Shaping a minibinder against a RimI-like acetylase

The target was a RimI-like enzyme from Massilia, annotated as a ribosomal protein S18 acetylase, and the sequence used may be one domain of it. The site was a mostly helical patch, rich in alanine and other nonpolar residues.

Target sequence: MPISLRPMLPTDLEAALRIQAACYPAAMQEPAAVVASRIAAAHGTCLVGLHEGVVCGYLFTYQSRLGLVTDLNAPFAVSDQPDTLYLHDLAIEACALGRGMGRALVDDALRRAHTLGLAHAALVSVQDSERFWHALGWRAASTQCAGLQTYPPGALYMVRTPA

Starting minibinder, 91 residues long: SRERLRELVEELKELINEYGFTENELEFLKEYLTEEVKARGGGEEAEIEVLEEAIKVIKEAKKEGAPPQEALARLIEKGYELSKALREEEQ

A model of the two together, with the target as the first chain:
Amino acid sequence: MPISLRPMLPTDLEAALRIQAACYPAAMQEPAAVVASRIAAAHGTCLVGLHEGVVCGYLFTYQSRLGLVTDLNAPFAVSDQPDTLYLHDLAIEACALGRGMGRALVDDALRRAHTLGLAHAALVSVQDSERFWHALGWRAASTQCAGLQTYPPGALYMVRTPA
Amino acid sequence: SRERLRELVEELKELINEYGFTENELEFLKEYLTEEVKARGGGEEAEIEVLEEAIKVIKEAKKEGAPPQEALARLIEKGYELSKALREEEQ
């Protein structure tokens, strides 16, 4: 009930940085300039989740092609001929955990991917999140993209169909 | 002043045309300007301030040869830094 979703706005940078700081160790945090460039590049496919009117979660996505992975700290390279919605970063503050916000954000992103006519959704699972994504229908797949190597050991490229 | 606002809108339009913003980049800029004005309480004074700042950032990025997307990223970061500074000043 107190959870709502909306497209990410340019002015959500402050909330995104706050959530990132709450969710990730410093070594995995991307600087303000990088996050700003991601918002600018991926306008229209990024989402935020609100709890009691406060932004408490985000989902960064961009339109890409199957097999491509964004390096950690790199700006998004949005494809001119996309076939894949790439889910780059899902983060939810502790105050909003256990309320279904993560699933709601992912479901909304998949609906948008379907509406956009994209054939795939893809992500890199980190921090032992494979079971979470598997439960939501993602399955491991191979990629030759060097970007996967910028992530901690154990990172896994995962794919599913939208909708 | 209404005339100042009109001058800034025309200046921004010319700048955007020269810079070659895509349709998506223009839509993004419109959303940024709208939300930034709202964040400052709205009104003509807020509109003038937001436009002056945006034109300055965009001109600097263009002069440096940066693509329009980089100019937009700088606007987002500038708005964040200003909002942060204002909160720190208040408490």

All structures and outcomes here were computed, so however plausible, they remain unmeasured predictions. At each step a script changed the best design so far, called the template, and the variant was compared with it. The starting design had no reliably modelled position on the target.

The first step, E77Y in binder helix 4, was predicted to stabilize the complex greatly. The binder now had a defined position, with the tyrosine resting against target A32. An aromatic ring probably suited this nonpolar surface better than glutamate, whose charge is costly to pull out of water. This variant became the template.

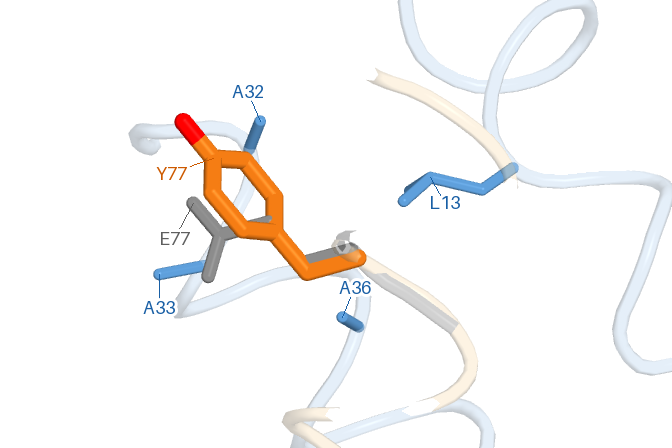
E77Y, with the old side chain in gray, the new one in orange and target L13, A32, A33 and A36 in blue. Only one of the repeated predictions is pictured each time, with dashes for its possible hydrogen bonds; only those that persist from model to model count as bonds in the text.

Step two paired E35M in helix 2 with I76Y in helix 4, and predicted affinity was far lower. Binder E35 had lain against target L9 and T11, while I76 nestled among target P10, L13, A36, I39 and A40. The variant could not be placed with confidence. Tyrosine may have crowded that hydrophobic cluster, but either change could have been responsible, and neither was kept.

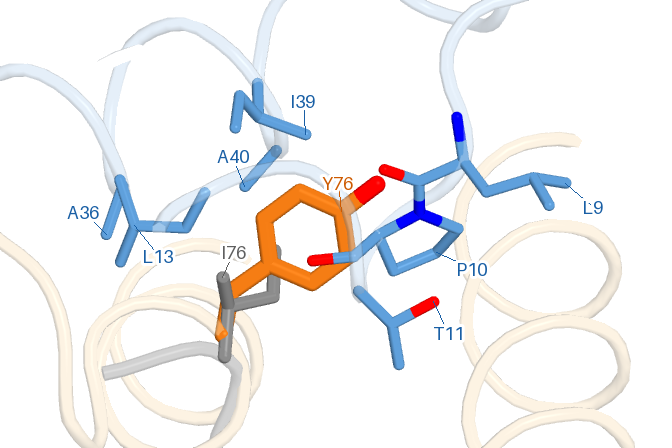
I76Y overlaid on the template's pose, among target P10, L13, A36, I39 and A40.

Step three tried I76K alone, which was predicted to destabilize the complex severely. No convincing binding arrangement remained. Lysine would bring a charge into the nonpolar cluster that isoleucine had filled, a likely reason for the loss. The template kept I76.

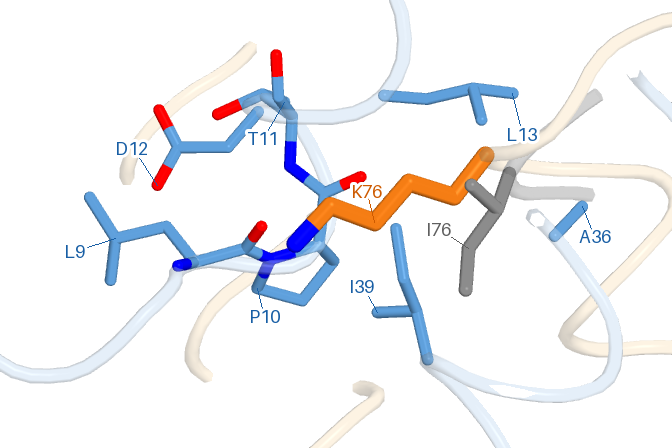
I76K superimposed on the template's pose, near target P10, L13, A36 and I39.

In step four, F28G and E31V in helix 2 gave higher predicted affinity. Phenylalanine had leaned on target P10, I39 and A40, whereas glycine only grazed P10 and H43. Valine kept glutamate's contact with target P10, offering the proline ring a nonpolar partner. Elsewhere, the backbone of binder N24 gained a hydrogen bond to target H43, binder E27 settled against that histidine, and binder L72 reached target A40. Removing the bulky ring may have let the binder reseat itself, though the two effects could not be separated. Both changes entered the template.

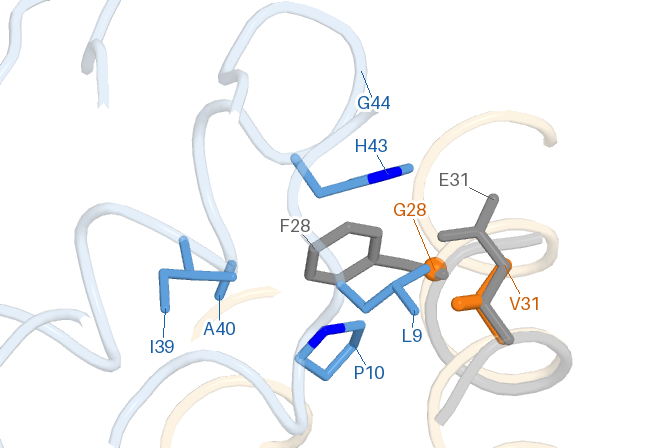
F28G and E31V with target P10, I39, A40 and H43.

Predicted affinity after I76T, step five, was much lower. Isoleucine had been covering the cluster around target L13 and I39, and with threonine the binder had no dependable placement. Threonine is branched like isoleucine but smaller and polar, which suggests that branching alone was not enough. The change was discarded.

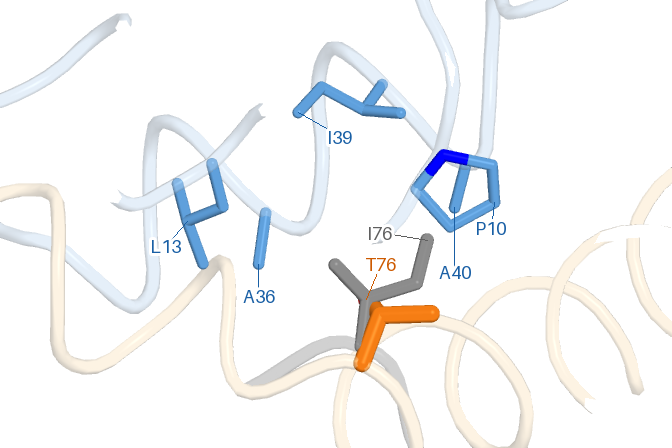
I76T laid over the template's pose, with target P10, L13, A36, I39 and A40.

Step six combined E35L with A73Y and was predicted to destabilize the complex strongly. In the template, E35 met target L9 and T11, and A73 in helix 4 sat against target S37. The variant's position was uncertain. Tyrosine may not have fitted where a methyl group had been, though losing the glutamate could also have mattered. The template stayed as it was.

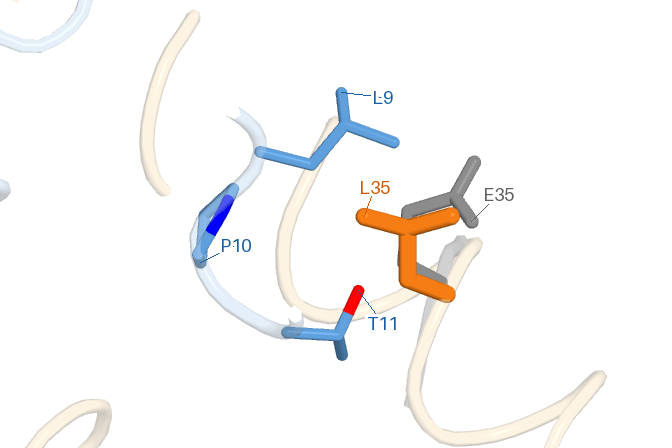
E35L overlaid on the template's pose, beside target L9, P10 and T11.

With E36K in helix 2, step seven, predicted affinity fell sharply. Glutamate had only brushed target T11, and lysine made fuller contact with it. However, the binder shifted, and target H43 lost both its hydrogen bond to the binder's N24 backbone and its packing with binder E27. Those losses apparently outweighed the local gain, and E36 stayed.

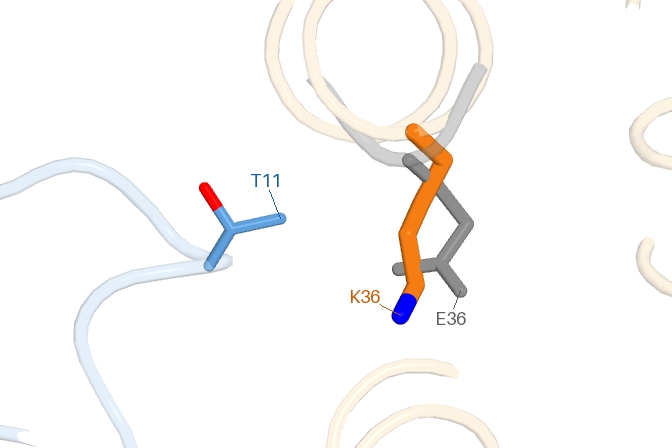
E36K next to target T11.

Step eight, A73W with Y80K, gave far lower predicted affinity. Binder A73 had touched target S37, and Y80, further along helix 4, had spread across target L13, E14, L17 and A32. No trustworthy complex emerged. Lysine might in principle pair with target E14, but it lacks the ring's broad face, and tryptophan may have been too large. The blame could not be divided, and both were dropped.

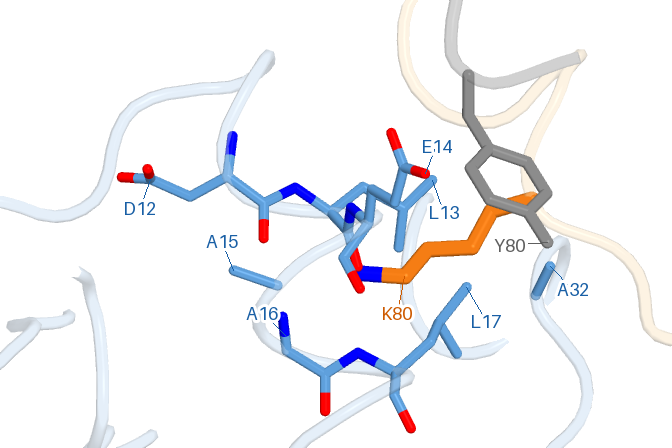
Y80K superimposed on the template's pose, near target L13, E14, L17 and A32.

The ninth step, Y77F, was predicted to destabilize the complex greatly. Tyrosine had rested on target A32 and A33, and removing just its hydroxyl left the binder without a reliable position. A ring alone therefore seemed insufficient. No hydrogen bond from that hydroxyl to the target had been identified, so the contacts did not explain the loss. Y77 remained.

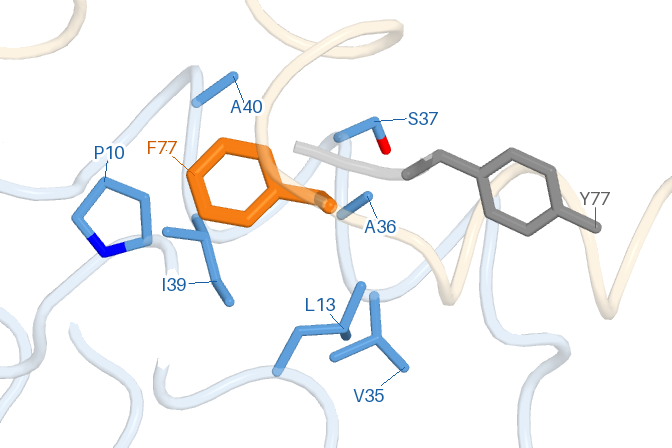
Y77F laid over the template's pose, with target L13, V35, A36 and S37.

Step ten was G28L, and predicted affinity was far higher. Where glycine had hardly reached target P10 and H43, leucine pressed against both and against A40. Binder N24 now hydrogen bonded to the backbone of target H43, replacing the bond made by its own backbone, while binder E27 and L72 gave up their packing on H43 and A40, respectively. Leucine plausibly filled space that glycine had left empty, with a more adaptable shape than the original phenylalanine. This became the template.

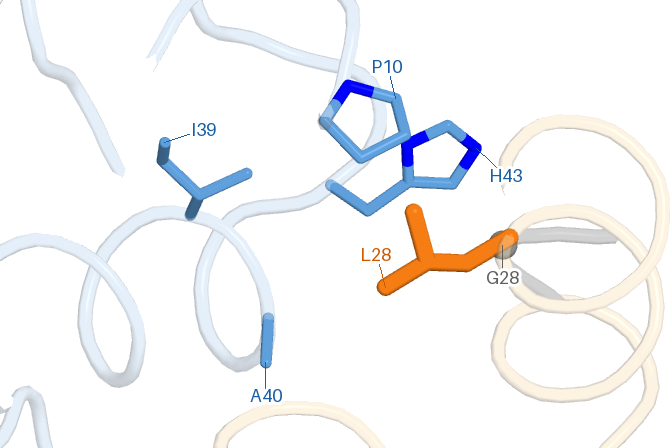
G28L among target P10, I39, A40 and H43.

Q69Y and Y77F, made together in step eleven, were predicted to destabilize the complex severely. Binder Q69 in helix 4 had lain against target A40 and A41, and Y77 against A32 and A33, but the variant found no clear seat. Y77F had already been damaging alone, so this said little about Q69Y. Neither was carried forward.

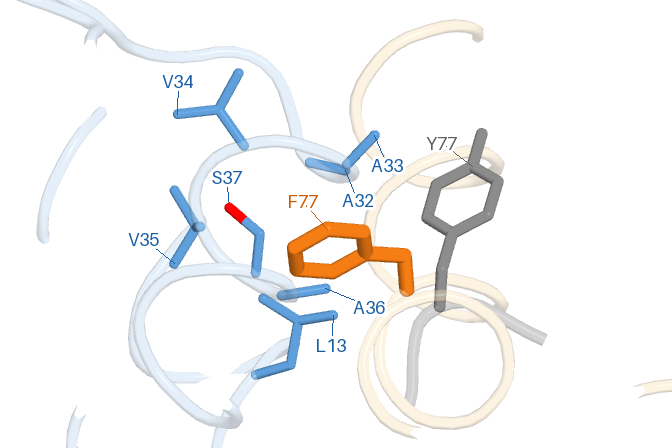
Y77F overlaid on the template's pose, near target A32, A33, A36 and S37.

Step twelve introduced I76V and Y80M, which left predicted affinity much lower. The original residues had covered adjoining surfaces that met at target L13, and their replacements gave no credible placement. Both new side chains were hydrophobic but smaller, hinting that size and shape mattered at one or both positions. The template was retained.

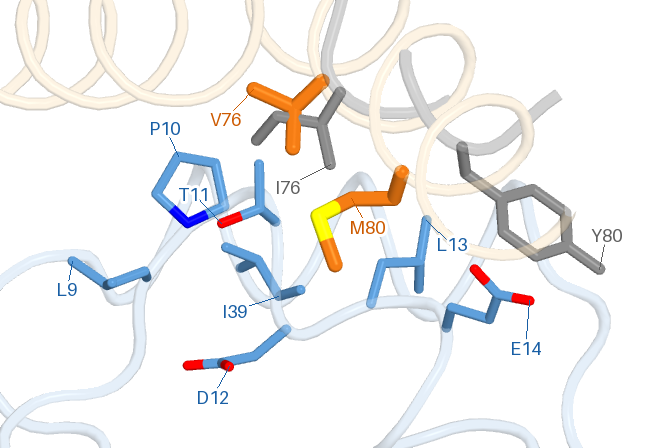
I76V and Y80M superimposed on the template's pose, with target P10, L13, E14 and I39.

In step thirteen, E27K in helix 2 was predicted to destabilize the complex strongly. Glutamate had only skimmed target H43, and lysine made no lasting target contact. Binder N24 traded its hydrogen bond to the H43 backbone for simple packing, and binder L28 lost its contact with that histidine. A marginal residue thus seemed to support its neighbors, perhaps through its charge. E27 was kept.

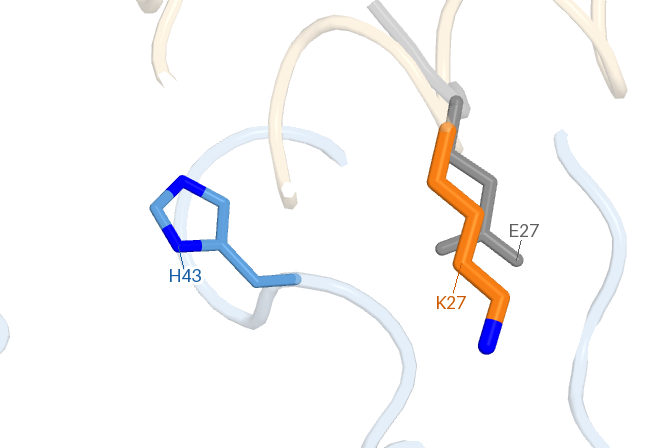
E27K with target H43.

Y80V, step fourteen, lowered predicted affinity steeply. Tyrosine had spanned target L13, E14, L17 and A32, whereas the valine variant could not be positioned reliably. Valine was probably too short to bridge that surface, and this time no second change clouded the comparison. The template kept Y80.

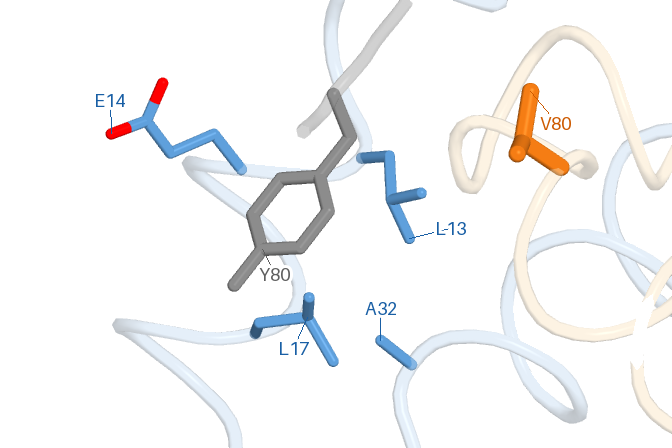
Y80V laid over the template's pose, beside target L13, E14, L17 and A32.

Step fifteen tested E35K, and predicted affinity came out far lower. Lysine held on to target T11 but lost glutamate's contact with L9. Binder Y32 also left target P10, binder L28 left target A40, and binder N24 merely rested against target H43 instead of hydrogen bonding to its backbone. Reversing the charge may have unsettled helix 2 as a whole. The change was set aside.

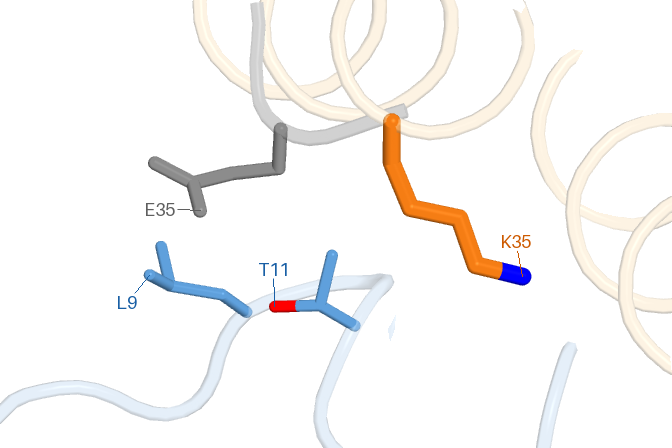
E35K with target L9 and T11.

A73R, in step sixteen, was predicted to destabilize the complex greatly. Alanine had fitted against target S37, and with arginine no dependable arrangement appeared. The likeliest reading was too little room for a long, charged side chain, and crowding would also fit the paired changes that put tyrosine or tryptophan here. A73 stayed.

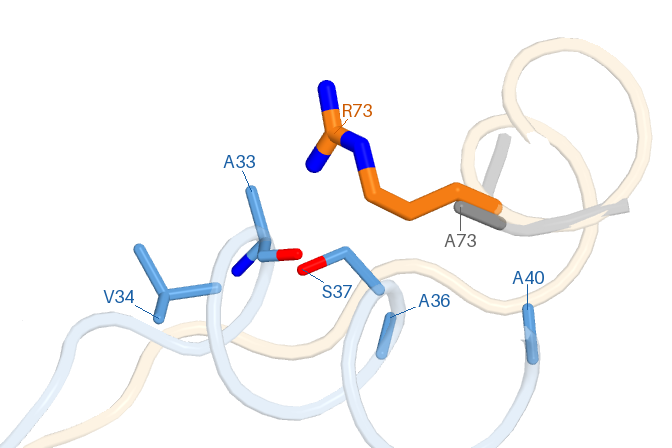
A73R overlaid on the template's pose, near target A33, A36, S37 and A40.

The best design was the template from step ten, which differed from the start by F28L, E31V and E77Y. It had a confidently modelled interface and far higher predicted affinity than the starting binder.

Final sequence: SRERLRELVEELKELINEYGFTENELELLKVYLTEEVKARGGGEEAEIEVLEEAIKVIKEAKKEGAPPQEALARLIYKGYELSKALREEEQ

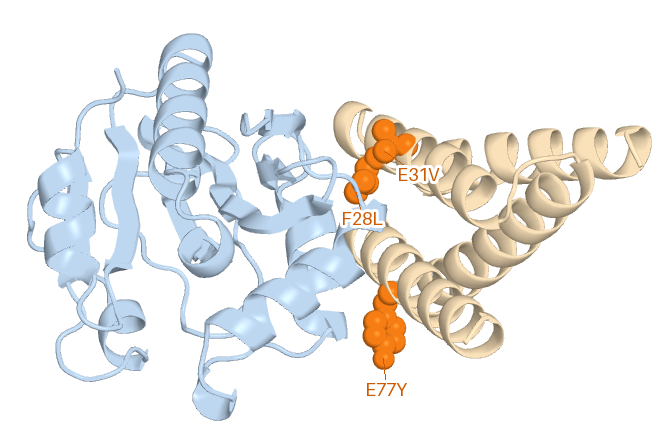
The whole final complex, with the target in pale blue, the binder in pale orange and side chains that differ from the start as orange spheres.

The predictions favored a binder that laid two helices across this site with closely fitted side chains. On helix 4, that meant isoleucine at 76 for the hydrophobic cluster around target L13 and I39, tyrosine at 77 over target A32 and A33, a broad tyrosine at 80, and a small alanine at 73 facing target S37. Binder Q69 on target A40 and A41 and a salt bridge from binder R87 to target E14 flanked this core, though neither was tested alone. On helix 2, the favored arrangement had leucine at 28 joining V31 and Y32 around target P10, glutamate at 35 beside target L9 and T11, and N24 hydrogen bonding to the backbone of target H43.

The predictions argued against polar or charged residues at binder position 76, bulk at 73, a short side chain at 80, and phenylalanine or glutamate at 77. They also disfavored lysine in place of the glutamates at 27, 35 and 36, a change that in each case cost the hydrogen bond to target H43.